Designing a nanobody against the Bdf1 bromodomain

A tyrosine on one of the target's loops, next to a proline, was the most distinctive residue of the site in this study. The target was the bromodomain of Bromodomain-containing factor 1 from Saccharomyces cerevisiae, and the binder was a nanobody. All structures and outcomes here were model predictions, so experiments might tell a different story.

The target sequence was: KRLQQAMKFCQSVLKELMAKKHASYNYPFLEPVDPVSMNLPTYFDYVKEPMDLGTIAKKLNDWQYQTMEDFERDVRLVFKNCYTFNPDGTIVNMMGHRLEEVFNSKWADR

The starting nanobody was: QVQLQESGGGLVQAGGSLRLSCAASGNIRDLLLLGWYRQAPGKEREFVAAITWDGLTEYADSVKGRFTISRDNAKNTVYLQMNSLKPEDTAVYYCASIIRGYWGQGTQVTVSS

This is the structural model for those sequences.
């Protein structure tokens, strides 16, 4: 019962992160990074645990999270990977910070 | 589906200028972050410049101050103004929808000394 309410909240947070109103900065994170098509041959040298919002959505739908903390860990991993691969001052890094601010704001309501 | 078509490449003497154009078409979401990469013979493709839908820009250190990226959203066209060209800038230049992994066929830029 409490788990179902917790996962509904996680779904609402994820829906906000993927929402059209954030489209100018959420689009790098919606699907898995494809290093071949994106010409990022060193991506997996830096990022050992790939994660993206689409994958998180599937994991939520498939009940793969046991706690809200497990969900939060994956969301934070999306941003950690972003900062690991994209140095400060780059566009994708700035987009990551903008979207993480949205997450922090929504996550405060838990 | 995104289509990207580069133009404006050619031969130019060192110190000269060229302006590349990239005509883009497709789903607007795929056109939000556009940019330019280049590849010299025997080297890996490298980032040159990017521009967001709303005009935020990023440049590789090697071209900063010499190259300017811009876009005309009404025409779905991205431009790369290349000034103070050096022989090291010789490469095939590719327009890209960066996050989406779409690439043009490239345009050759050759800078002679």

Residues were numbered sequentially along each chain, not by an antibody scheme. The starting nanobody could not be placed on the target with confidence. Each new design carried a single mutation of the working design, the best one so far, and was compared with it.

The first design, Arg29Asp in CDR1, came out far ahead in the prediction. The nanobody now had a defined pose, although the aspartate itself only grazed target Tyr27. So faint a contact hardly explained the gain; reversing the charge may have suited the local electrostatics or the shape of the loop. This became the working design.

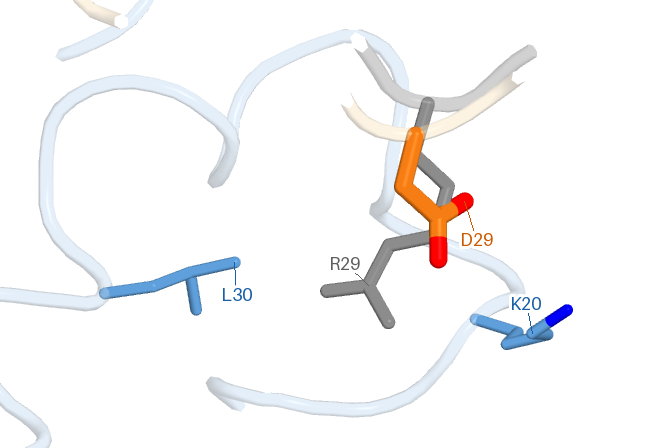
Arg29Asp is shown with target Lys20 and Leu30, with the old side chain gray, the new one orange and target residues blue, as in all close-ups. Here and below, any dashes link polar atoms that lie close in one sampled model; the description keeps to bonds found in a majority of the models.

Glu58Ile, in CDR2, was predicted to bind far more weakly. The glutamate had packed against target Thr90 and Ile91 and formed a hydrogen bond to the Ile91 backbone. An isoleucine side chain could not supply that bond, a likely reason why no reliable pose remained.

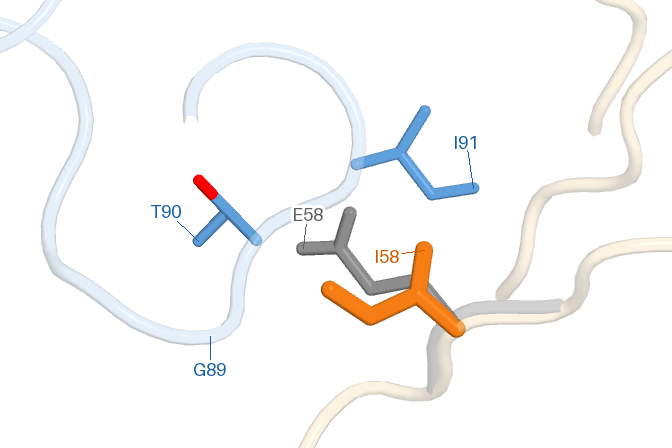
Glu58Ile is laid onto the earlier pose, beside target Gly89, Thr90 and Ile91.

With Leu56Asp, also in CDR2, the design came out behind in the prediction. The leucine had rested on target Ile91 and Met94, two nonpolar helix residues, whereas the variant's placement was uncertain. A short, charged side chain probably covered this patch poorly and was costly to take out of water.

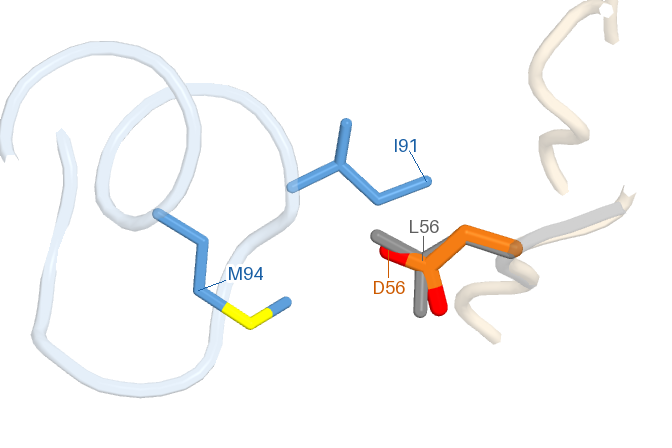
Leu56Asp is laid onto the earlier pose, beside target Ile91 and Met94.

Thr57Trp, the next residue along, fell far behind in the prediction. The threonine had only brushed target Ile91, yet with tryptophan the model could not settle on a pose. The bulky ring may have disturbed its neighbors, binder Leu56 and Glu58, which both packed on the target.

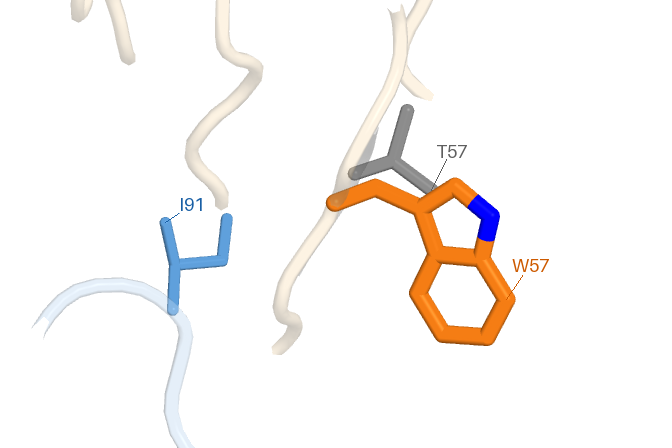
Thr57Trp is shown with target Ile91.

Back in CDR1, Leu32Gly was predicted to bind much more weakly. The leucine had lain against target Tyr27, and without it the complex became ill-defined. Glycine offered no side chain to cover the aromatic ring, and may also have loosened the loop.

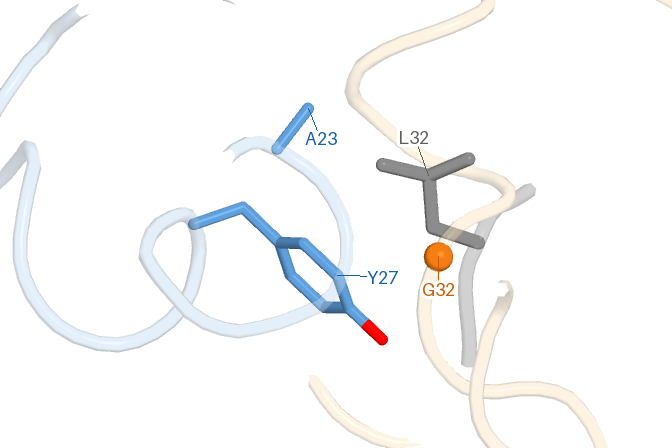
Leu32Gly is shown with target Ala23 and Tyr27.

In CDR3, Gly101Gln came out well behind in the prediction. The glycine had made slight contact with target Ser37, while the glutamine variant had no dependable pose. Perhaps there was no room for a side chain, or the loop needed a backbone shape that glycine adopts most easily.

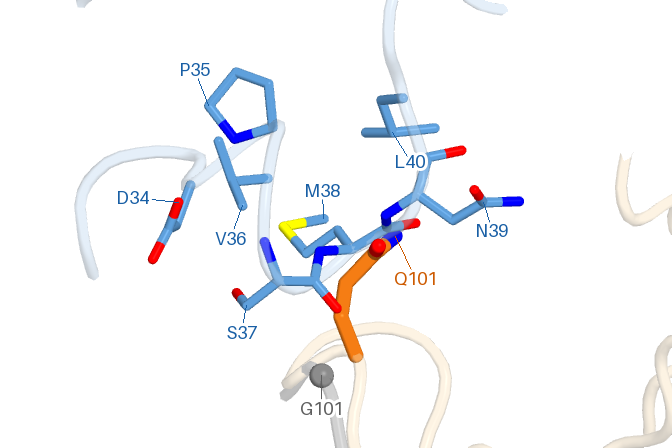
Gly101Gln is laid onto the earlier pose, beside the target stretch from Asp34 to Leu40.

Much weaker binding was also predicted for Ile98Tyr in the same loop. The isoleucine had been only marginally in contact with target Tyr27, and the tyrosine left the nanobody without a clear placement. A large ring possibly did not fit at this point in CDR3.

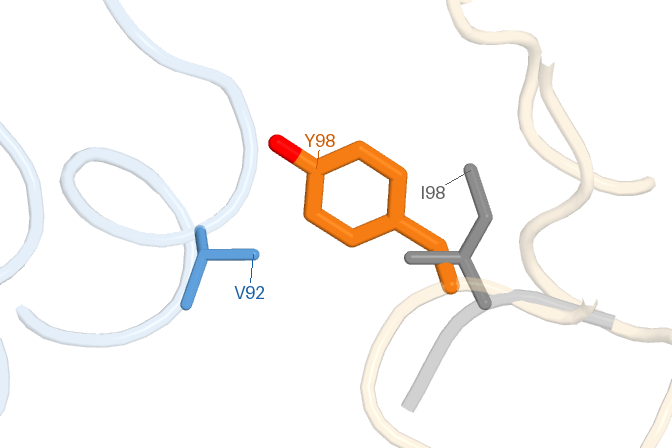
Ile98Tyr is shown with target Val92.

The smaller Ile98Val came out behind in the prediction as well, by a plain margin. The valine packed on target Met38, in place of the isoleucine's light touch on Tyr27. The contacts did not explain the loss, but with both larger and smaller residues faring worse, isoleucine may have been the size that held the loop in position.

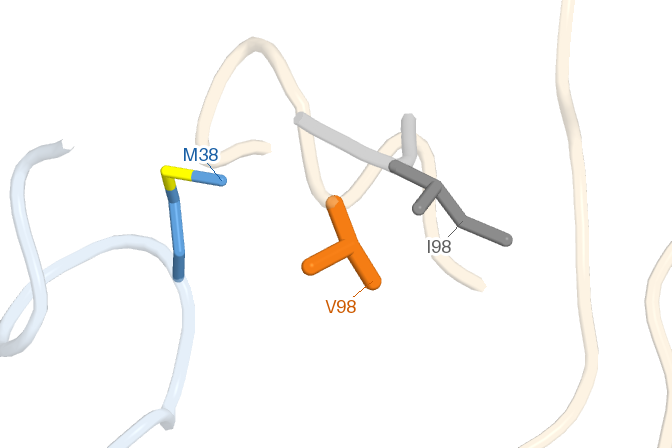
Ile98Val is shown with target Met38.

Leu33Ala, in CDR1, was predicted to bind far more weakly. The leucine had bridged target Tyr27 and Ile91, on separate stretches of the chain. Alanine was presumably too short to span them, and the pose became uncertain.

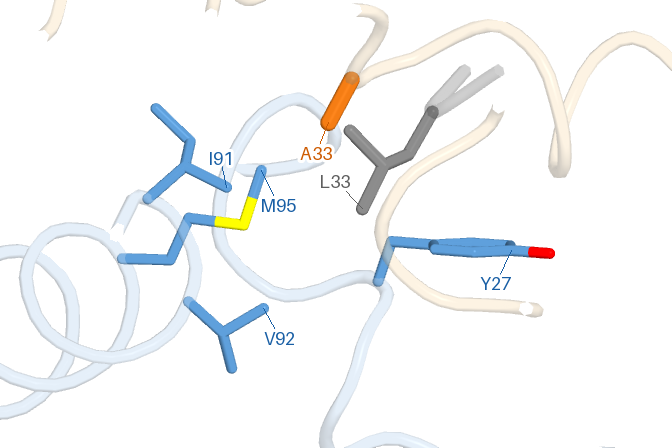
Leu33Ala is shown with target Tyr27, Ile91, Val92 and Met95.

Nearby, Leu31Met came out about level in the prediction. The leucine had skimmed target Tyr27, and the methionine made no consistent contact, suggesting that this position contributed little directly. The working design kept its leucine and still carried only Arg29Asp.

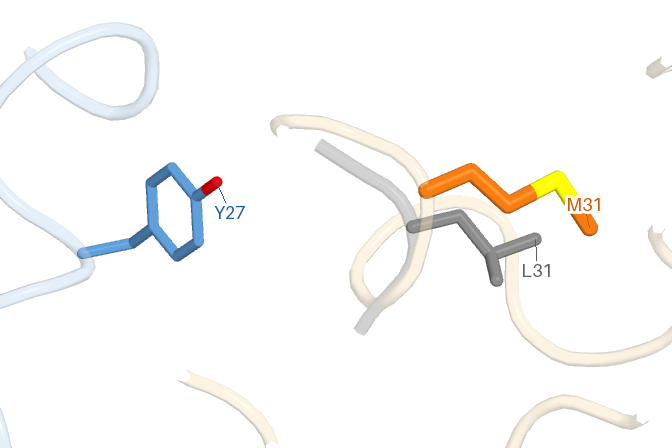
Leu31Met is shown with target Tyr27.

Glu58Thr left the design far behind in the prediction. The glutamate's packing on target Thr90 and Ile91, and its backbone hydrogen bond, again gave way to an unresolved pose. Threonine could form hydrogen bonds but was shorter and uncharged, so together with the isoleucine result this suggested a need for glutamate's reach and its carboxylate.

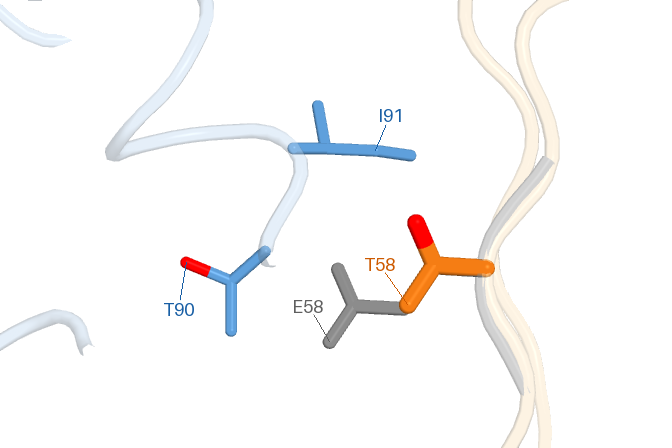
Glu58Thr is laid onto the earlier pose, beside target Thr90 and Ile91.

Ile99Tyr, in CDR3, was predicted to bind more tightly. The isoleucine had packed on target Tyr27, Pro28 and Met38. The tyrosine kept Pro28 and exchanged the others for Leu40 and Val92, so its longer, flat side chain seemed to fill this nonpolar pocket better. It joined Arg29Asp in the working design.

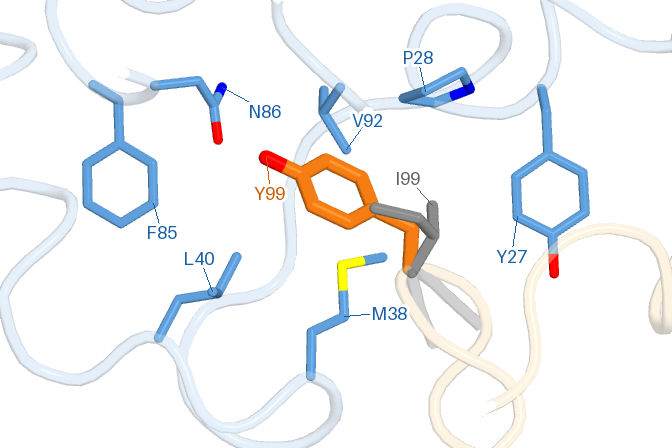
Ile99Tyr is shown with target Tyr27, Pro28, Met38, Leu40, Phe85, Asn86 and Val92.

On that background, Leu33Pro came out far behind in the prediction. The leucine had still linked target Tyr27 and Ile91, but the proline variant could not be positioned reliably. Proline lacked the reach of leucine and may also have bent the CDR1 backbone.

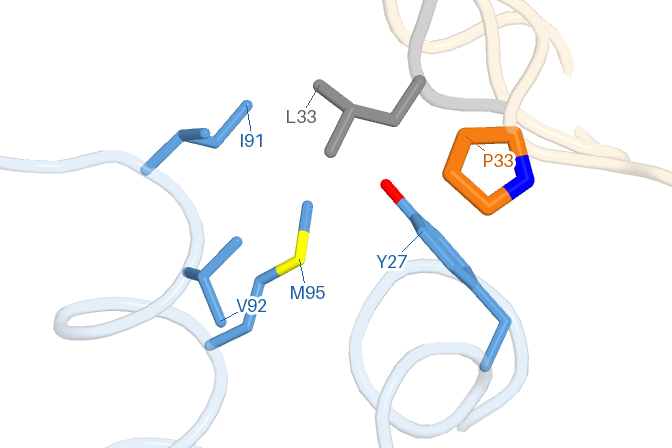
Leu33Pro is shown with target Tyr27, Ile91, Val92 and Met95.

Leu33Phe, too, was predicted to bind much more weakly. The phenylalanine packed on target Tyr27 and Ile91 just as leucine had, but the backbone hydrogen bond from binder Ile98 to target Tyr27 disappeared. The larger ring may have nudged the partners out of register. Taken with alanine and proline, this pointed to a space closely fitted to leucine.

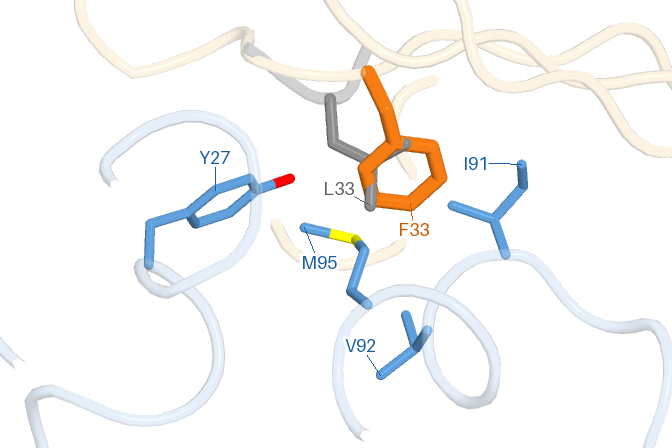
Leu33Phe is shown with target Tyr27, Ile91, Val92 and Met95.

For Tyr99Asn, the prediction put the design far behind. The tyrosine had sat against target Pro28, Leu40 and Val92, and with asparagine no trustworthy pose emerged. A small polar amide probably left unfilled a pocket that isoleucine had served adequately and tyrosine better.

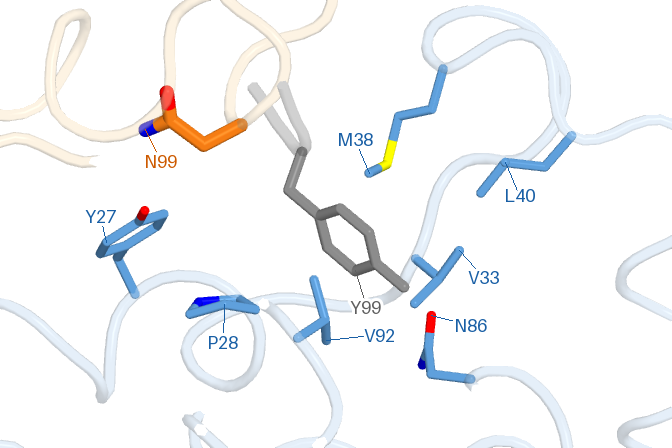
Tyr99Asn is shown with target Tyr27, Pro28, Val33, Met38, Leu40, Asn86 and Val92.

Asp54Glu, in CDR2, came out ahead in the prediction. The aspartate had made no lasting contact, whereas the glutamate just reached target Ser24. The extra methylene may have brought the same charge closer to the target, though so light a contact was only a partial explanation. The mutation was kept.

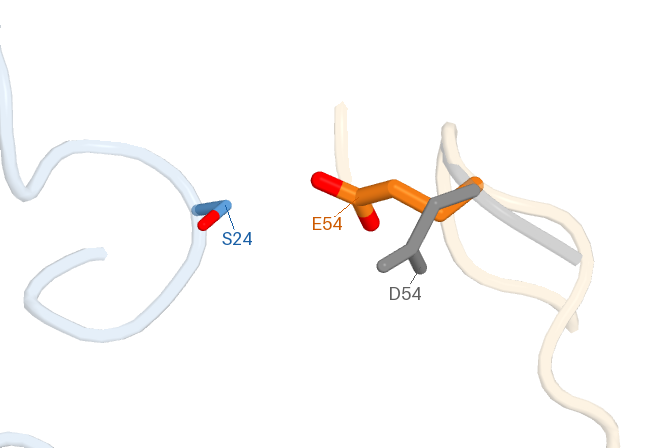
Asp54Glu is shown with target Ser24.

The best design overall thus combined Arg29Asp, Ile99Tyr and Asp54Glu. It was predicted to bind far more tightly than the start, with moderate confidence in the modelled interface.

Its sequence was: QVQLQESGGGLVQAGGSLRLSCAASGNIDDLLLLGWYRQAPGKEREFVAAITWEGLTEYADSVKGRFTISRDNAKNTVYLQMNSLKPEDTAVYYCASIYRGYWGQGTQVTVSS

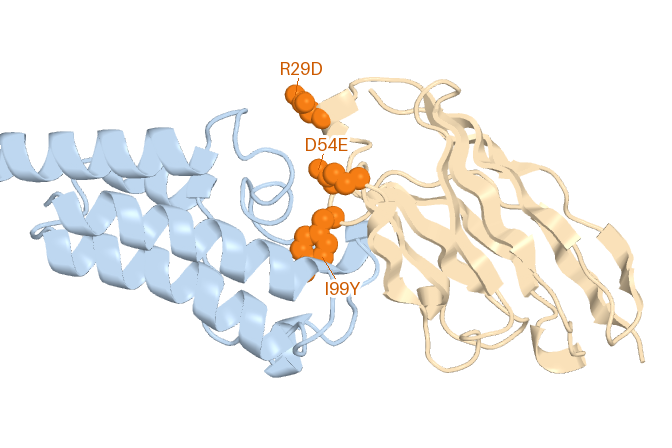
The whole final complex is shown with the target pale blue, the binder pale orange and the side chains that differ from the start as orange spheres.

What the predictions favored was, first, a close fit around target Tyr27. Binder Leu32, Leu33 and Arg100 packed against it, while Asp30, Ile98 and Arg100 made hydrogen bonds with it that involved backbone atoms. At target Ile91, they favored nonpolar cover from binder Leu33 and Leu56, alongside Thr52, and a glutamate at position 58 to reach the backbone. The pocket of target Pro28, Leu40 and Val92 was best served by a tyrosine at binder position 99. Framework residues Arg45 and Trp103, though never varied, completed the interface at target Ser37 and Asn39.

At the rim, the predictions preferred aspartate to arginine at binder position 29 and glutamate to aspartate at 54. They argued against added bulk at binder positions 57 and 101, against resizing Leu33 or Ile98, against stripping the side chain from Leu32, against replacing Glu58 with a shorter uncharged residue, and against small polar side chains at 56 and 99, where the target presented a nonpolar surface.